Substitutions in a minibinder against EthD

A histidine in a helix, flanked by nonpolar side chains and a threonine-rich loop, marked the binding site on the ethyl tert-butyl ether degradation protein EthD from Chitinophagaceae. The binder was a 64-residue miniprotein.

Target sequence: MYKVTVLYEHPTDPDAFEKHFKEHHLPLAQAMARMSRIEITRFETSADGGKPAYYRMAEIFFTSKQVMEETMGSPEGQATINDLHNLTTTGVKILLGNVE

Starting binder sequence: MNLEEFSNAELVMMFMEAISHLIDLQKMAQNEPSEEGKKELEKQIKEVKAFIESIMKVLKARNQ

All structures and effects were computed rather than measured, by comparing predicted interfaces. Each step made substitutions in the parent, the best binder up to that point.

Initially, the binder's first helix ran from the target's Glu69, past Ile81 and that histidine, His85, to the loop around Thr89. Its second helix lay against the target's Gln78 and Asn82.

With Lys27Leu + Met56Arg, the binder likely ranked below the parent. Leu27, in the first helix, still rested on the target's Thr90 but had no charge to sustain the salt bridge with Glu9. Arg56, in the second, kept methionine's contacts and added a hydrogen bond to the target's Gln78, while the binder's Gln30 lost its bond to Thr89. The new bond apparently did not offset the losses.

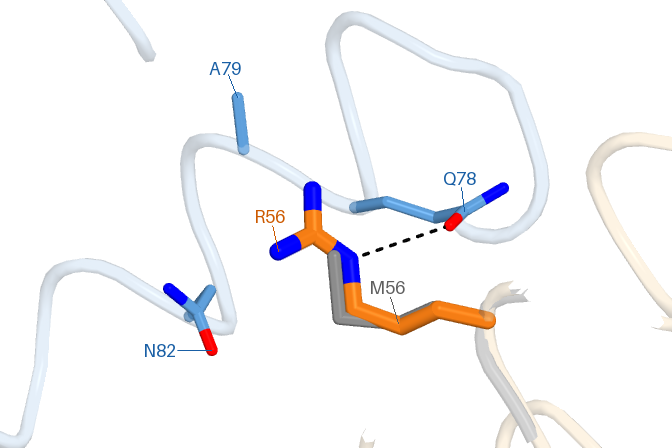
Met56Arg beside the target's Gln78, Ala79 and Asn82, with the old side chain gray, the new one orange and target residues blue. Throughout, dashed lines are the polar contacts of just the one model drawn; a bond that most other predictions lack is treated as absent in the text.

With Met16Val + Gln30Arg + Met56Tyr, the predicted hold on the target loosened greatly. The shorter Val16 touched the target's Ile81 and Ile94 but no longer Leu96, and Tyr56 gave up Asn82. Arg30 hydrogen-bonded to the backbone of the target's Thr89, yet the binder's Ile23 left that residue and Lys27 lost its salt bridge. The damage was too widespread to pin on one substitution.

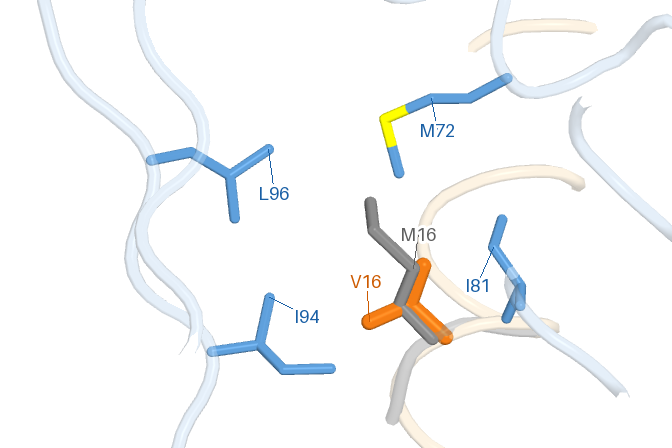
Met16Val among the target's Met72, Ile81, Ile94 and Leu96.

Ile23Val, when placed in the parent, left predicted binding about where it was. Isoleucine had nestled against the target's Leu84, His85, Thr88, Thr89, Gly91 and Val92. Valine, one carbon smaller but similarly branched, lost only Leu84, suggesting that the extra carbon was dispensable. The parent stayed.

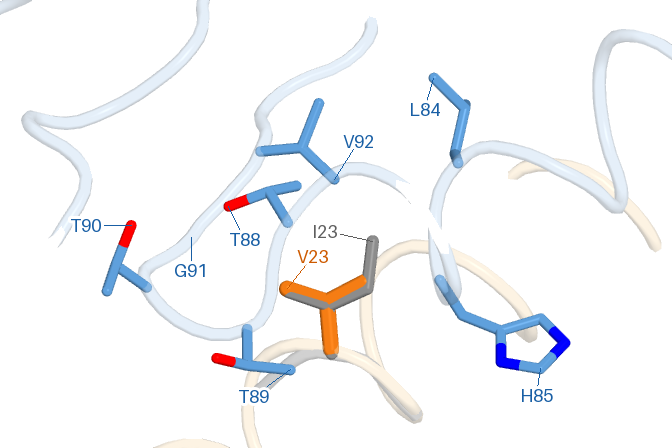
Ile23Val against the target's stretch from Leu84 to Val92.

Consider Lys49Leu + Met56Tyr. The pair hurt predicted binding. In the second helix, Lys49 had only grazed the target's His85, and leucine found no lasting partner. Tyr56 again touched the target's Gln78 without Asn82, so a rigid ring may follow this polar surface less well than flexible methionine, although it was never tested alone.

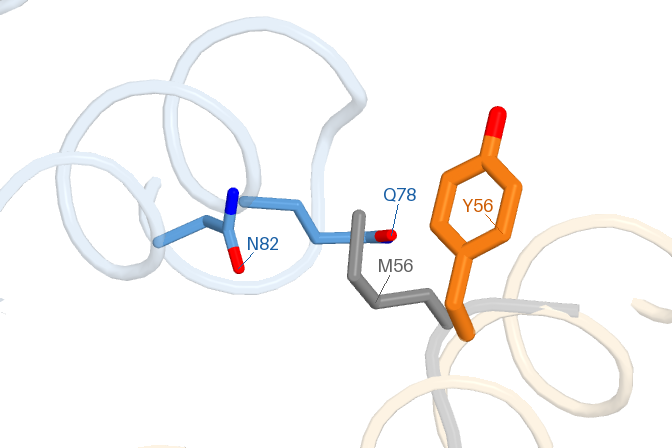
Met56Tyr near the target's Gln78 and Asn82.

With Gln26Met, the binder likely ranked above the parent. Both side chains lay against the target's Thr89, but the neighboring binder residue, Lys27, now made a backbone-to-backbone hydrogen bond with it. Methionine may cover the threonine's methyl group better than a polar amide does, letting the helix settle against the loop. This design became the parent.

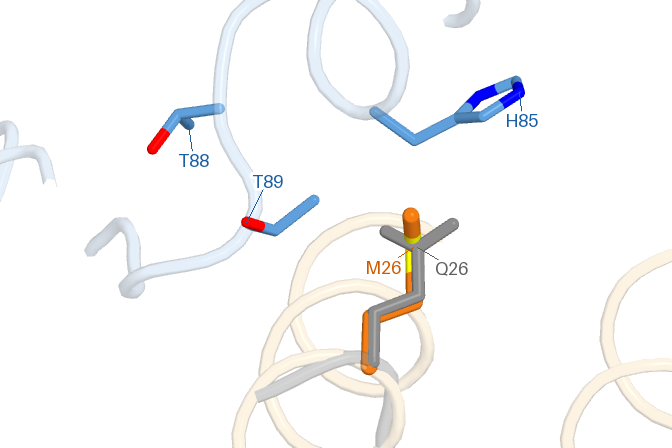
Gln26Met beside the target's His85, Thr88 and Thr89.

With Val12Glu + Phe15Met + Leu22Tyr, the modelled hold loosened drastically. The original first-helix residues had covered the target's Met72, the patch around Ile81, and His85, respectively. The variant could not be placed reliably, so its contacts were unknown. A charge beside the target's nonpolar Met72 was one plausible liability.

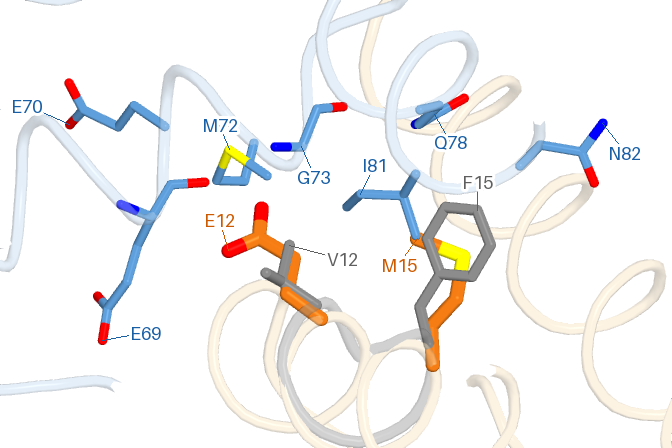
Val12Glu + Phe15Met near the target's Glu69, Met72, Gln78, Ile81 and Asn82.

Gln30Asn made little difference to predicted binding. The shorter amide still hydrogen-bonded to the target's Thr89, so either length seemed adequate at this end of the first helix. Gln30 was retained.

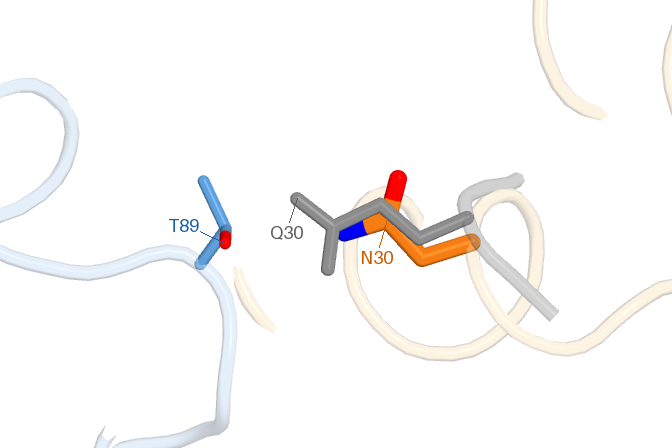
Gln30Asn next to the target's Thr89.

Take Ile23Ala + Lys60Tyr. Together they badly hurt predicted binding, leaving no dependable model of the complex. Lys60, in the second helix, had merely brushed the target's Gln78, whereas Ile23 had filled the corner between His85 and Val92. Alanine probably left too much of that corner empty, though the tyrosine may have contributed.

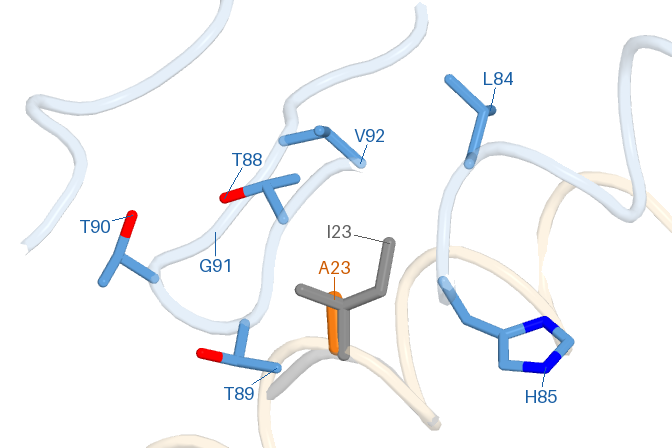
Ile23Ala, laid onto the parent's pose, near the target's Leu84, His85, Thr89 and Val92.

With Lys60Arg, the binder likely ranked alongside the parent, which was kept. Arginine preserved the positive charge and, like lysine, scarcely reached the target's Gln78. The backbone bond between the binder's Lys27 and the target's Thr89 disappeared without evident cost, suggesting that it was not the main source of the earlier gain.

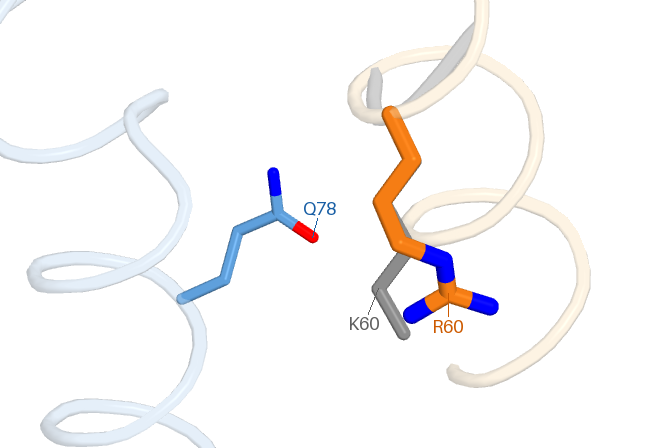
Lys60Arg near the target's Gln78.

With Ala9Phe + Ser20Arg, the computed hold loosened. Phe9, early in the first helix, extended alanine's contact with the target's Glu69 to Lys65 and Met68, and the binder's Met16 and Leu59 gained partners too. Arg20, however, merely leaned on the target's Val92, where serine had hydrogen-bonded to the backbone. The binder's Ile23 lost Val92, Met26 lost Thr89, and the Lys27 salt bridge broke. Added bulk may have gained contact at one end of the helix at the expense of the other.

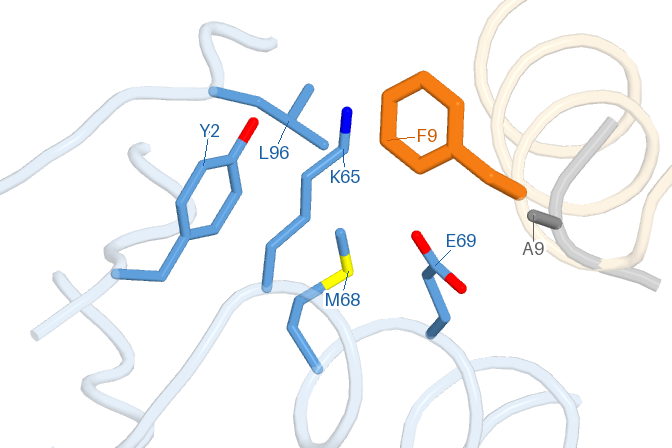
Ala9Phe among the target's Tyr2, Lys65, Met68, Glu69 and Leu96.

Phe15Tyr + Asp24Lys shifted predicted binding very unfavorably. Tyr15 kept the target's Gln78 and Ile81 and hydrogen-bonded to the Gln78 backbone, but left Asn82. Asp24 had skimmed the target's Gly91, and lysine made no persistent contact. The binder's Ile19, Ile23 and Met26 lost Asn82, Val92 and Thr89, respectively, hinting that accommodating the hydroxyl or the reversed charge had unseated the helix.

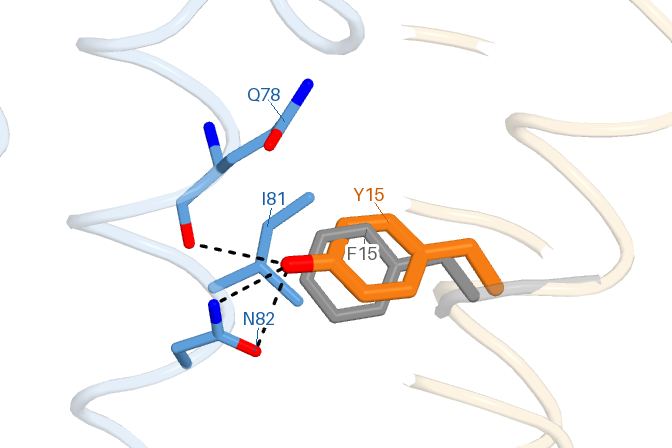
Phe15Tyr against the target's Gln78, Ile81 and Asn82.

Now consider Gln30Met + Leu59Phe. This pair hurt predicted binding. Met30 lacked the amide that had bonded to the target's Thr89 and only grazed it and Thr12. In the second helix, Phe59 added the target's Gly73 to leucine's contact with Gln78, but the binder's Asn63 lost its hydrogen bond to the Gly73 backbone. Extra packing apparently did not repay the lost polar contacts.

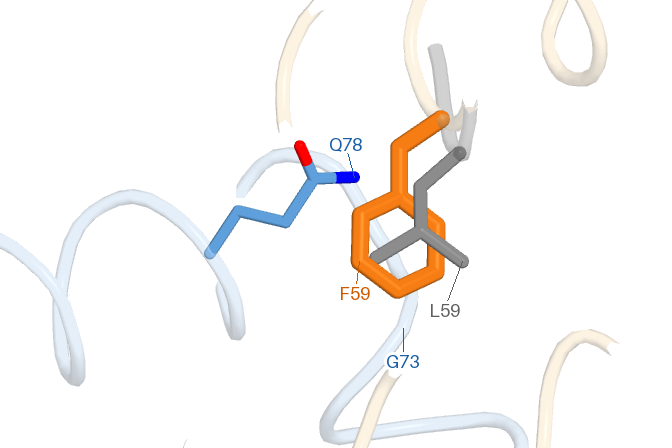
Leu59Phe beside the target's Gly73 and Gln78.

With Phe15Leu + Ser20Val, the binder likely ranked above the parent. Leu15 kept the target's Gln78 and Ile81 while releasing Asn82. Val20 traded serine's hydrogen bond to the Val92 backbone for contact with the target's Ile94, a natural partner for a small nonpolar side chain. The binder's Met16, Ile19 and Met56 picked up Met72, His85 and Gln78, respectively, although Lys27 lost its backbone bond. A snugger nonpolar fit may explain the gain, and both substitutions were carried forward.

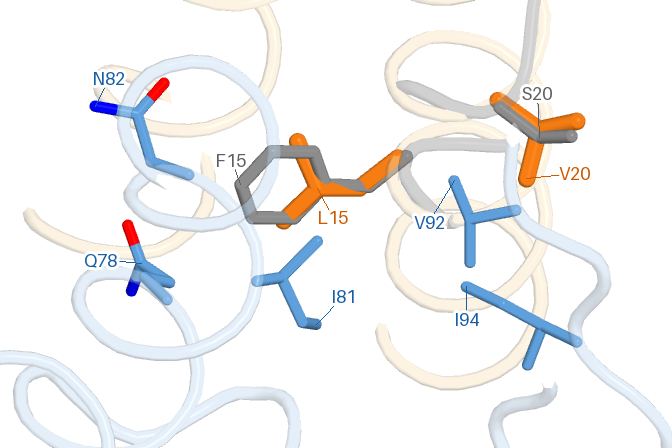
Phe15Leu + Ser20Val with the target's Gln78, Ile81, Asn82, Val92 and Ile94.

With Met16Leu + Ala29Leu + Lys60Arg, the predicted hold was essentially unchanged, and the parent stayed. Leu16 kept the target's Ile81 and Leu96 but dropped Met72 and Ile94. Position 29 stayed clear of the target, and position 60 remained marginal. Unlike valine, leucine at 16 still reached the target's Leu96, which may be why it was tolerated.

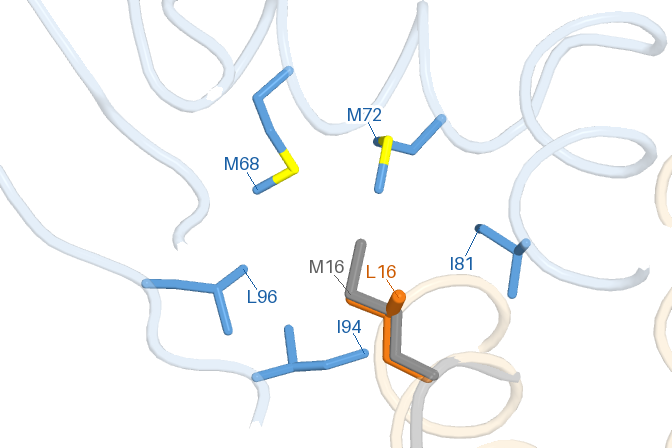
Met16Leu among the target's Met68, Met72, Ile81, Ile94 and Leu96.

Ile19Ala + Ile23Val + Lys60Arg shifted predicted binding favorably. Ile19 had touched the target's Ile81, Asn82, Leu84 and His85, whereas alanine touched only Ile81. Val23 kept all of isoleucine's partners, Val20 gained the target's Val92, and Arg60 remained peripheral. The binder's Met16 lost Met72, and Asn63 lost its bond to Gly73. These contacts did not readily explain the gain. The other two substitutions had been neutral alone in earlier parents, so Ala19 may have let the helix sit closer, but it was not tested separately. All three entered the parent.

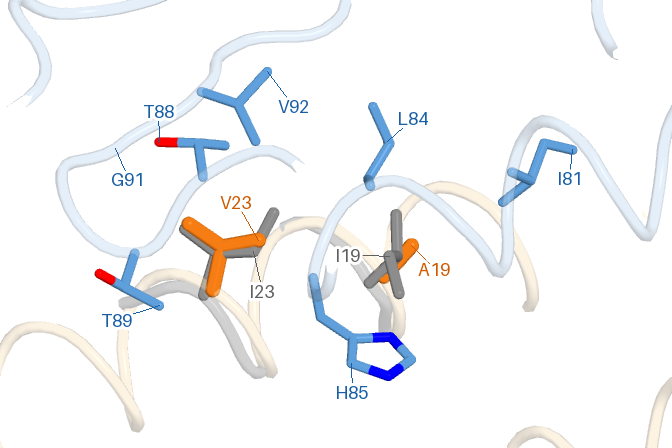
Ile19Ala + Ile23Val facing the target's Ile81, Leu84, His85, Thr89 and Val92.

Take Ala19Phe. It severely hurt predicted binding. Alanine had sat against the target's Ile81, and with phenylalanine no trustworthy binding arrangement emerged. A position that accepted isoleucine and alanine probably had no room for an aromatic ring.

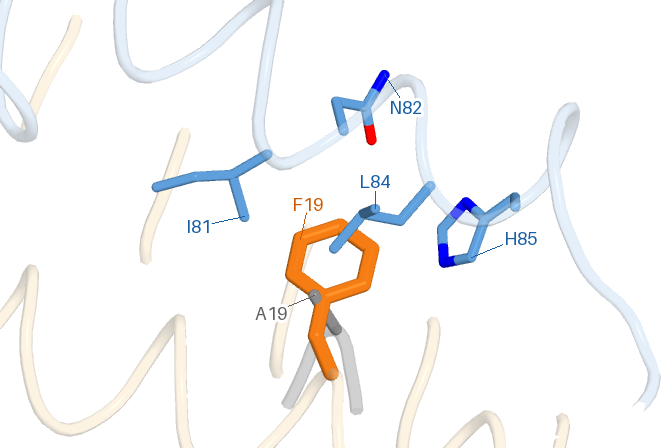
Ala19Phe near the target's Ile81, Asn82, Leu84 and His85.

With Gln30Ser + Leu59His, the binder likely ranked below the parent. Ser30 appeared too short to keep the hydrogen bond to the target's Thr89. His59 retained the target's Gln78 and both touched Gly73 and bonded to its backbone, while the binder's Val12 gained Glu69 and Gly73. These additions apparently did not compensate, and the parent was kept.

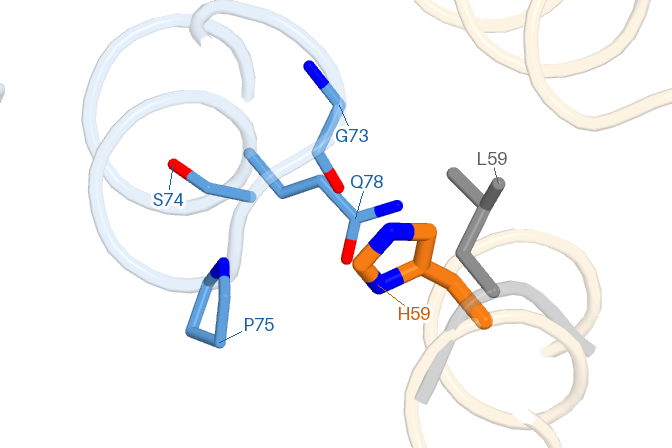
Leu59His beside the target's Gly73, Ser74, Pro75 and Gln78.

The best design overall carried Phe15Leu + Ile19Ala + Ser20Val + Ile23Val + Gln26Met + Lys60Arg. It was predicted to bind far better than the starting design, with a confidently modelled interface.

Final binder sequence: MNLEEFSNAELVMMLMEAAVHLVDLMKMAQNEPSEEGKKELEKQIKEVKAFIESIMKVLRARNQ

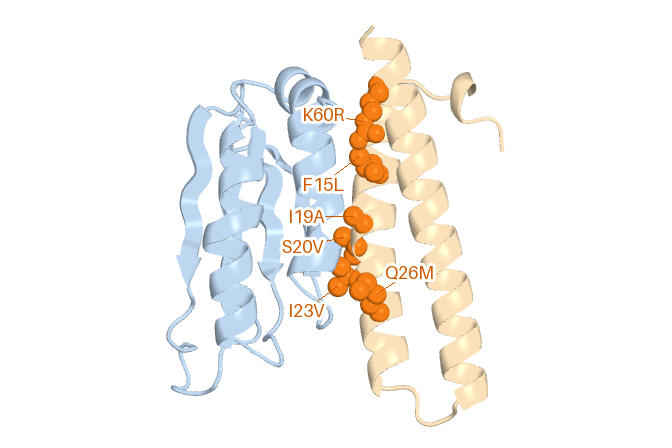
The final complex, with the target pale blue, the binder pale orange and side chains that differ from the start as orange spheres.

For this target, the predictions favored a first helix with a compact, nonpolar face. That meant leucine at binder position 15 and alanine at 19 against the target's Ile81, methionine or leucine at 16 reaching Leu96, and valine at 20 over Val92 and Ile94. Position 23 suited valine or isoleucine in the corner beside His85. Along the target's loop, the predictions favored methionine at 26, an amide at 30 bonded to Thr89, and lysine at 27 paired with Glu9. The binder's Met56 and Leu59 supported the interface at Gln78.

The clearest thing to avoid was a bulky ring at 19. Designs with rings at 9, 22, 56, 59 or 60, tyrosine at 15, a new charge at 12 or 20, or alanine at 23 also fared worse, though always in combination with other substitutions. Extra contacts or hydrogen bonds brought no predicted benefit when they came at the expense of the grip on the Thr89 loop.